# Side-chain changes in an antibody Fv against a Pseudomonas DUF7683 protein

The target was a DUF7683 domain-containing protein from Pseudomonas, possibly just one domain of it.

Target sequence: MSFLIMGFEKGKDELVYEHEINLSVQDLMPVMKWSEITDCIGADFPISSAQAEEISDLALVSFPAGLNLYLSSCE

Starting Fv: VH: EVQLVESGAEVKKPGSSVKVSCKASGYTFTSSTIHWVRQAPGQGLEWMGGIDPYYDDTYYAQKFQGRVTITADESTSTAYMELSSLRSEDTAVYYCARLISVNGGYLDVWGQGTTVTVSS VL: QSALTQPASVSGSLGQSVTISCTGTNSDIRAGYYGSWYQQHPGKAPNLMIYETNRASGVSNRFSGSKSGNTASLTISGLQAEDEADYYCSSYVYDMRVVFGGGTKLTVL

Modelled complex:
């Protein structure tokens, strides 16, 4: 299971950022409020500034400012 | 059983404020976000904002920024929405709803709605 | 962010099928997210019917959700009188926002 951070440009409907993060489902469960591993399957999740900051700290990856951010899973 | 129970109907004068409560039960209050959605007579659903009690973060629709305040009290498992500087167009039913982050996110449980009437 | 676009009304005869469309931007209706659908009868709170392609607990298998591109769809087969209601699509999007479509009034003829 791999996870991506997707960034959309504000005011435009354009995906401009995509970065794989090296975190497990277990790492992300408290941040995303998932109670079961299967809660992450088959969806893209909007993330808040607080969630993005916590993910950034855990993954040691900086995300571009000013984007609308989503967390997605790869099978 | 997960439930959201809202406070009773309110009749308010223009220029005043209203504070609606939303008491949650049947789940861990900090495990989900609570959102406020209003519906004016004969109109559609309008998202006002929400709160994440875990991060103590609030999010507001731009239309309501500066007039709405959403808070939560973990000790009573209760969320509040306060709307100030009321006008007649604020007459609506105000719902609270729980957002579950399963398969993207959706509002799985709704309060019964609180009717707020703003009249001279 | 953009509003979700729904037809204002749709109609169908008893026993037939209807489909209600919901069109959004790429960030609203995206590859890994199909949105959710709510039914609202007059004077009542909305009820979750569909999240992604799953039916909420207790929802009849006559209700199904699907997506093609930026358009999500709710299909109701075997129309019954009780299906006459308002239907809203919704998306959970950036900045923790919840977006609703304008609603579709379903009339059962």
């Amino acid at each position: 299971m791999s996870f991506l951070i997707m960034g959309f440009e504000k005011g435009k409907d354009e995906l401009v950022y995509e970065h794989e993060i090296n975190l497990s489902v277990q790492d992300l469960m408290p941040v995303m409020k998932w109670s079961e591993i299967t809660d992450c399957i088959g969806a893209d999740f909007p993330i808040s500034s607080a969630q993005a900051e916590e993910i950034s700290d855990l993954a040691l990856v900086s995300f571009p400012a000013g984007l609308n951010l989503y967390l997605s899973s790869c099978e | 059983e997960v439930q959201l129970v809202e406070s009773g109907a309110e009749v308010k004068k223009p220029g005043s404020s209203v504070k609606v409560s939303c008491k949650a039960s049947g789940y861990t209050f900090t495990s989900s976000t609570i959102h406020w959605v209003r519906q004016a007579p004969g109109q559609g659903l309008e998202w006002m904002g929400g709160i994440d009690p875990y991060y103590d973060d609030t999010y507001y629709a731009q239309k309501f920024q500066g007039r709405v305040t959403i808070t939560a009290d973990e000790s009573t498992s209760t969320a509040y929405m306060e709307l100030s500087s009321l006008r007649s167009e604020d007459t609506a039913v105000y719902y609270c709803a729980r957002l579950i982050s399963v398969n993207g996110g959706y509002l799985d449980v709704w309060g019964q709605g609180t009717t707020v009437t703003v009249s001279s | 962010q953009s509003a979700l676009t729904q037809p204002a009304s749709v109609s169908g005869s008893l026993g037939q099928s209807v489909t209600i469309s919901c069109t959004g931007t790429n960030s609203d209706i995206r590859a890994g997210y199909y949105g959710s659908w709510y039914q609202q009868h007059p004077g009542k709170a909305p009820n979750l019917m569909i999240y992604e392609t799953n039916r909420a607990s207790g929802v009849s298998n006559r209700f199904s959700g699907s997506k093609s591109g930026n358009t999500a769809s709710l299909t109701i087969s075997g129309l019954q009188a009780e299906d006459e209601a308002d239907y809203y699509c919704s998306s959970y999007v950036y900045d923790m926002r919840v977006v609703f479509g304008g609603g579709t009034k379903l009339t059962v003829l």

The site centred on target loop residues K33, W34 and I41 to S48, bordered by helical residues including D39, A50 and E54. Nearby lay K10 and the strand residues F8, D13, N68 and Y70. Numbering is sequential along each chain. All structures and binding outcomes were computational predictions, and none was measured.

## 1. Heavy-chain 31 and light-chain 95

Heavy-chain S to G at position 31, together with light-chain D to Y at position 95, made the modelled interaction far weaker than the starting design's. Light-chain D95 had formed a salt bridge with target K10, whereas heavy-chain S31 only grazed target K33. The variant could not be placed reliably. Losing the charge pair was a plausible cause, though neither change was tested alone.

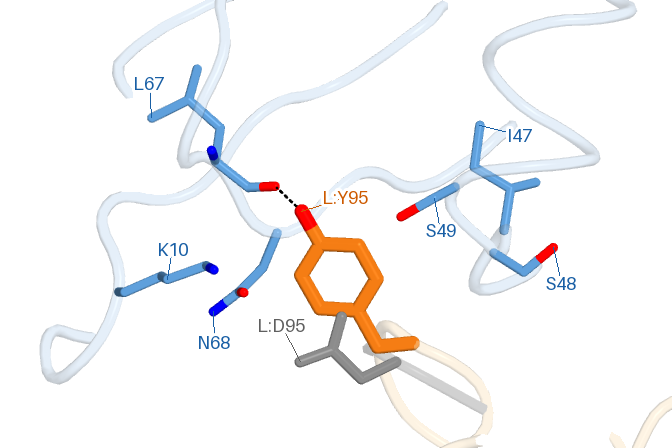
Light-chain D to Y at position 95, with the old side chain gray, the new one orange and target residues, including K10 and N68, blue. Only one of the repeated predictions is pictured each time, with dashes for its possible hydrogen bonds; the text follows the consensus of the predictions, so the two can differ.

## 2. Light-chain 95

Light-chain D to E at position 95 was predicted to stabilize the complex, and this variant became the best design so far. Both acids formed the salt bridge with target K10. Glutamate's extra methylene may have let the charges meet with less strain.

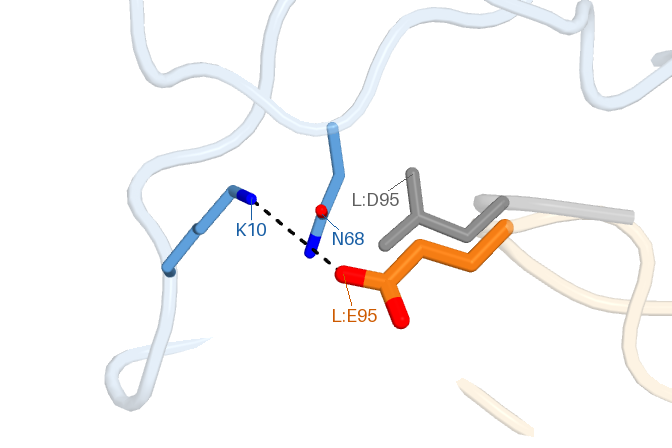
Light-chain D to E at position 95, beside target K10 and N68.

## 3. Heavy-chain 101 and 103

Two heavy-chain changes, S to Q at position 101 and N to P at position 103, greatly weakened the modelled interaction. In CDR-H3, S101 had rested against target F45, while N103 hydrogen-bonded to the backbone of target D39 and I41. No dependable binding geometry emerged. Proline lacks both a backbone NH and a polar side chain, but the larger glutamine could also have been responsible.

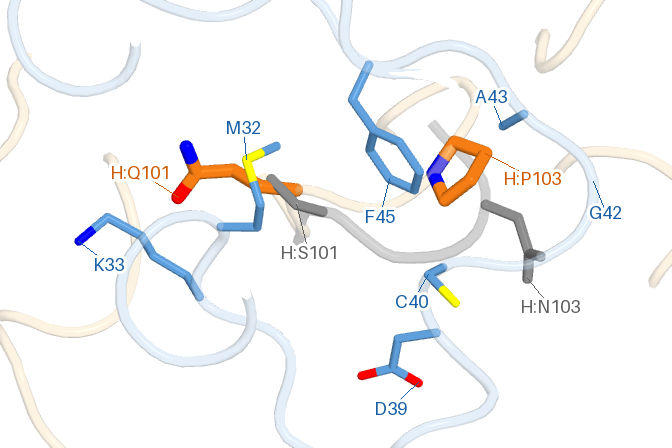
Heavy-chain S to Q at position 101 and N to P at position 103, overlaid on the earlier pose near target D39 and F45.

## 4. Heavy-chain 55 and light-chain 94

Pairing heavy-chain Y to H at position 55 with light-chain Y to K at position 94 was predicted to destabilize the complex severely. Heavy-chain Y55 had lain against target A50 and Q51 and hydrogen-bonded to E54, while light-chain Y94 covered target N68 and Y70. Both aromatic contacts were altered at once and the resulting pose was uncertain, so the blame could not be divided.

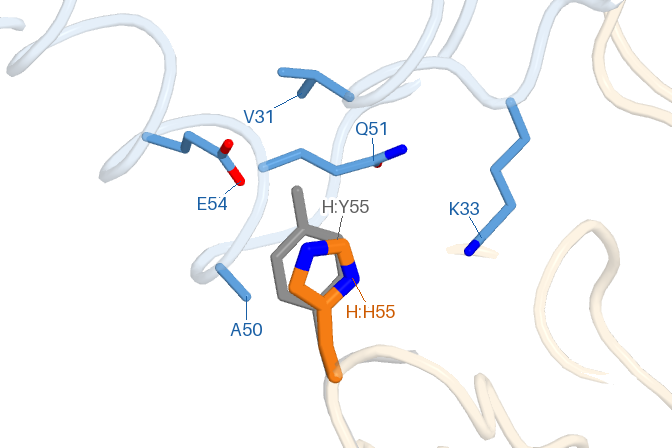
Heavy-chain Y to H at position 55, overlaid on the earlier pose near target A50, Q51 and E54.

## 5. Heavy-chain 104

With heavy-chain G to W at position 104, the modelled interaction got much weaker. The glycine had only skimmed target A43, D44 and F45. The variant had no convincing fit, perhaps because there was no room for an indole ring or because the loop needed glycine's flexibility.

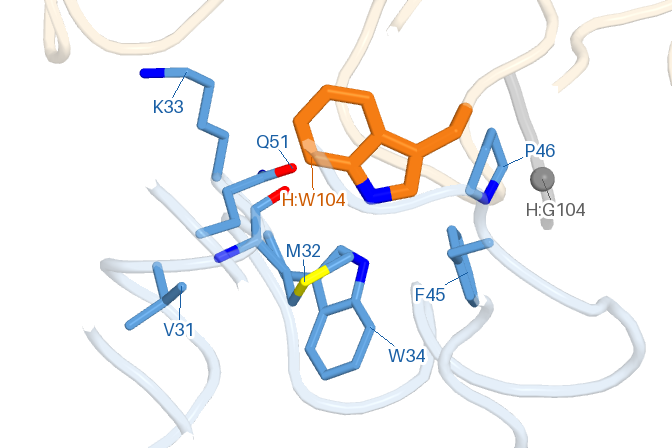
Heavy-chain G to W at position 104, overlaid on the earlier pose near target W34, F45 and P46.

## 6. Heavy-chain 52

A large predicted destabilization followed heavy-chain D to Q at position 52. The aspartate had made a salt bridge with target K33, which neutral glutamine cannot reproduce. That probably explained the loss, although the new structure was too uncertain to interpret.

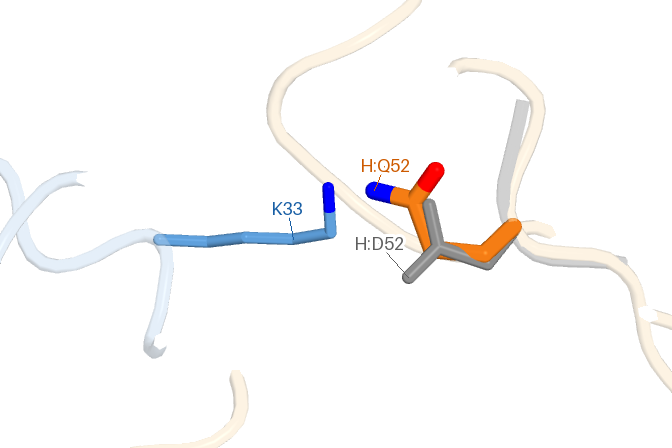
Heavy-chain D to Q at position 52, overlaid on the earlier pose beside target K33.

## 7. Light-chain 93 and 96

Light-chain V to K at position 93 and M to Q at position 96 strengthened the modelled interaction, and both were carried forward. Position 93 stayed at the fringe of target P46 and Y70. Methionine had contacted target P46, I47 and S48, whereas glutamine kept only S48, and heavy-chain Y59 lost its contact with that serine. A polar amide may have suited the spot, but these thinner contacts did not explain the gain.

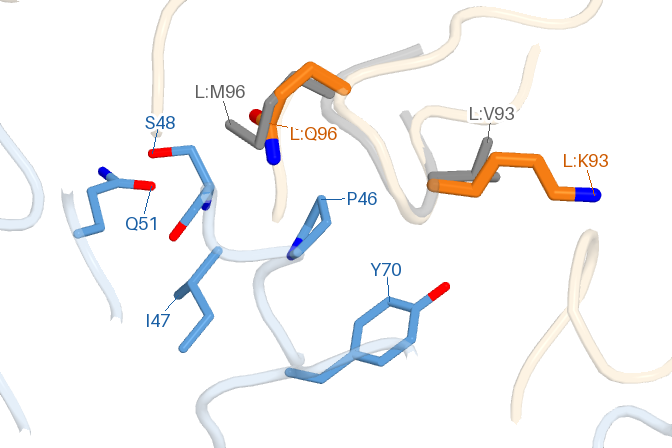
Light-chain V to K at position 93 and M to Q at position 96, near target P46, S48 and Y70.

## 8. Light-chain 94

Changing light-chain Y to V at position 94 left the modelled interaction far weaker than in the best design so far. The tyrosine had lain across target N68 and Y70, with its backbone hydrogen-bonded to Y70. No trustworthy pose was found, and the short, branched valine probably could not replace the ring's broad surface.

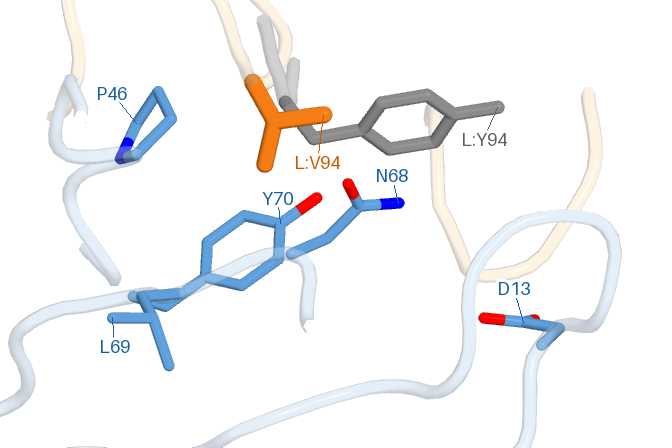
Light-chain Y to V at position 94, near target P46, N68 and Y70.

## 9. Light-chain 96

Light-chain Q to H at position 96 was predicted to destabilize the complex. Histidine traded contact with target S48 for a hydrogen bond to Q51. Heavy-chain Y59 regained target S48, and light-chain T25 and R30 gained hydrogen bonds to target D13 and D44, respectively. However, light-chain E95 lost its salt bridge, and heavy-chain S101 and N103 lost bonds to the backbone of target M32 and I41. Those losses may have outweighed the gains.

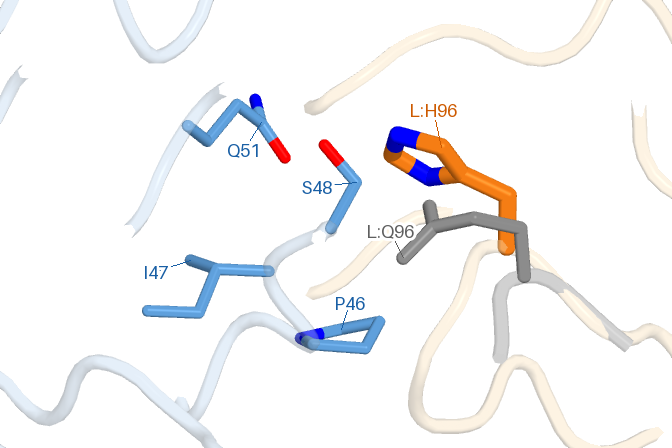
Light-chain Q to H at position 96, near target S48 and Q51.

## 10. Heavy-chain 102

Heavy-chain V to R at position 102 left the modelled interaction essentially unchanged, so valine stayed. Arginine preserved the contact with target D39 and added a salt bridge to it. The cost of desolvating and ordering a long charged side chain may have cancelled the benefit.

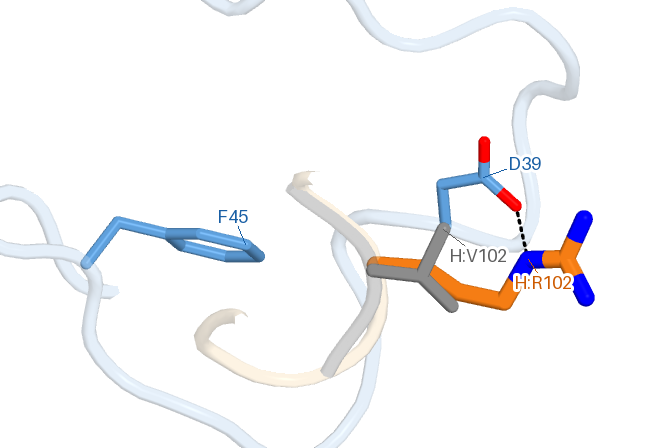
Heavy-chain V to R at position 102, beside target D39 and F45.

## 11. Heavy-chain 57

After heavy-chain D to E at position 57, the modelled interaction got stronger, and the change was kept. Aspartate had scarcely reached target A50. Glutamate settled against it and hydrogen-bonded to its backbone and to target S48, while heavy-chain Y59 returned to S48. The added length apparently brought the same carboxylate within bonding range.

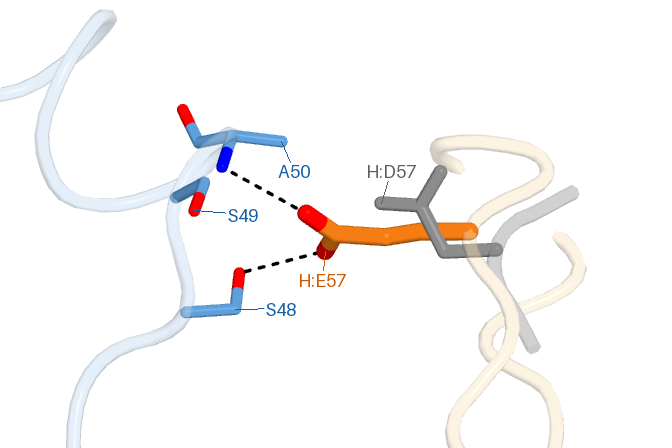
Heavy-chain D to E at position 57, beside target S48, S49 and A50.

## 12. Heavy-chain 102 and light-chain 33

Heavy-chain V to P at position 102 and light-chain Y to N at position 33 were together predicted to stabilize the complex, and both were retained. Proline maintained the contact with target D39, while light-chain position 33 shifted its faint contact from target D44 to Y70. Heavy-chain N103 gained packing against target D39 and hydrogen bonds to the T38 and D39 backbone, although light-chain R30 left target Y70. Proline may have held CDR-H3 in a favorable shape, but its contribution was not isolated.

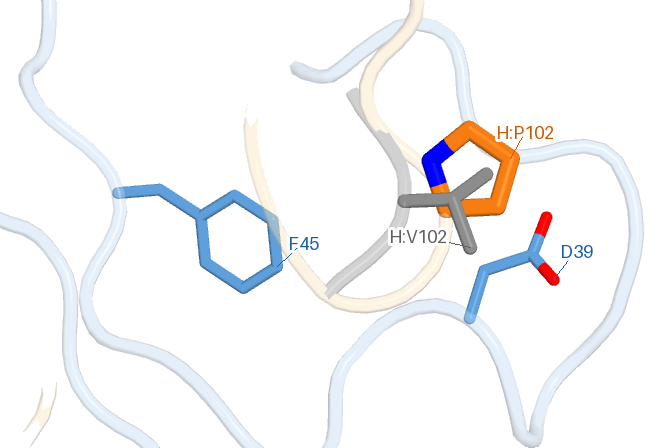
Heavy-chain V to P at position 102, beside target D39 and F45.

## 13. Light-chain 27

Light-chain S to P at position 27 weakened the modelled interaction. Proline still touched target D13 but lost serine's backbone hydrogen bond to it, as expected without an NH. Light-chain N33 gained a bond to the target D44 backbone as light-chain G32 lost its own. Heavy-chain S101 and N103 also lost bonds to target W34 and D39, suggesting a wider disturbance.

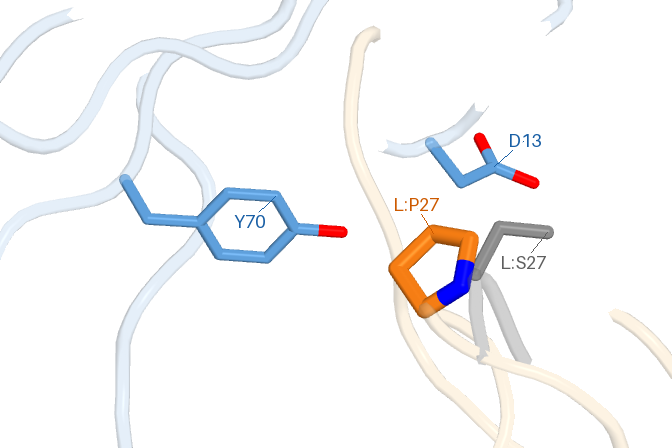
Light-chain S to P at position 27, near target D13 and Y70.

## 14. Heavy-chain 55

On its own, heavy-chain Y to H at position 55 made the modelled interaction much weaker. Histidine retained target A50 and E54, including the hydrogen bond, but no longer reached Q51. Heavy-chain E57 lost its packing against target A50 and its bond to the S49 backbone, and heavy-chain S101 lost its bond to target W34. Tyrosine's larger ring therefore seemed to support neighbouring contacts too.

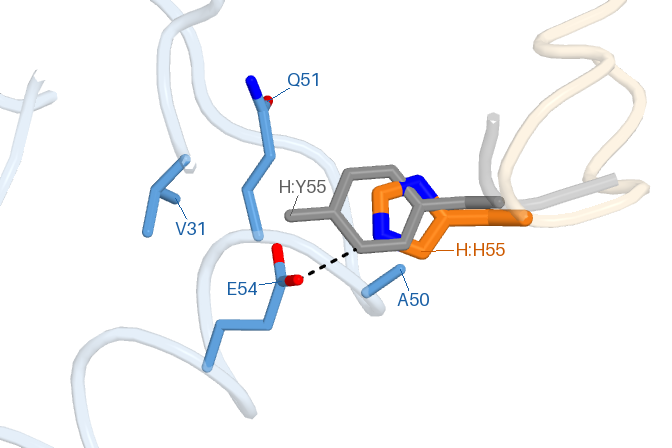
Heavy-chain Y to H at position 55, near target A50, Q51 and E54.

## 15. Heavy-chain 32 and light-chain 96

Combining heavy-chain S to E at position 32 with light-chain Q to S at position 96 was predicted to destabilize the complex sharply. By this stage, light-chain Q96 lay against target S48 and hydrogen-bonded to the P46 and S48 backbone, whereas the shorter serine merely brushed S48. Heavy-chain E32, like the serine it replaced, hardly met target K33. Heavy-chain T30 lost its bond to that lysine, and heavy-chain S101 lost target W34 and F45. Either change could have contributed.

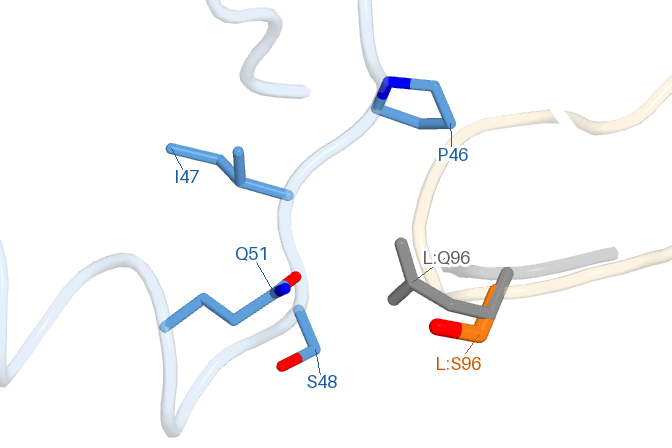
Light-chain Q to S at position 96, near target P46 and S48.

## The resulting design and what the target favored

Variant 12 was the best overall, with a modelled interaction far stronger than the starting design's and a confidently predicted interface. Its new residues were heavy-chain E57 and P102 and light-chain N33, K93, E95 and Q96.

Final Fv: VH: EVQLVESGAEVKKPGSSVKVSCKASGYTFTSSTIHWVRQAPGQGLEWMGGIDPYYDETYYAQKFQGRVTITADESTSTAYMELSSLRSEDTAVYYCARLISPNGGYLDVWGQGTTVTVSS VL: QSALTQPASVSGSLGQSVTISCTGTNSDIRAGNYGSWYQQHPGKAPNLMIYETNRASGVSNRFSGSKSGNTASLTISGLQAEDEADYYCSSYKYEQRVVFGGGTKLTVL

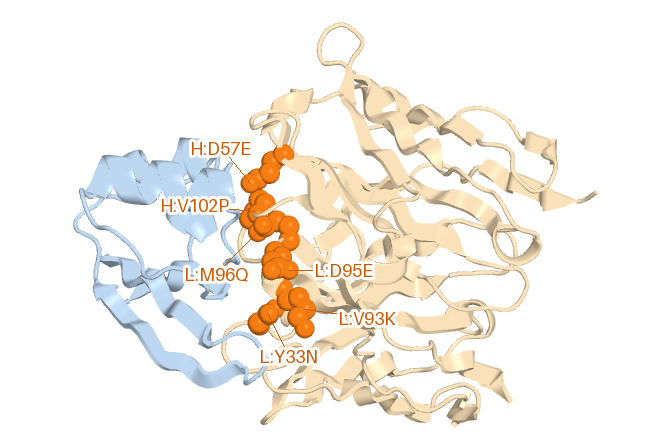
The final complex, with the target pale blue, the binder pale orange and side chains that differ from the start as orange spheres.

The predictions favored acids facing the target's lysines, with heavy-chain D52 at K33 and light-chain E95 at K10. Glutamate outperformed aspartate both at light-chain 95 and at heavy-chain 57, where it reached target S48 to A50. Tyrosines were preferred at heavy-chain 55, against the target's A50 to E54 helix, and at light-chain 94, against target N68 and Y70.

Along the target's exposed backbone, the favored design used neutral polar side chains: heavy-chain S101 and N103 and light-chain Q96. Heavy-chain 102 tolerated valine, arginine and proline. That proline, like light-chain N33, K93 and Q96, arrived in a paired change, though Q96 also beat histidine directly.

The predictions argued against removing those acids, shrinking those tyrosines, adding bulk at heavy-chain G104, or placing proline where a backbone NH bonded to the target, as at light-chain S27.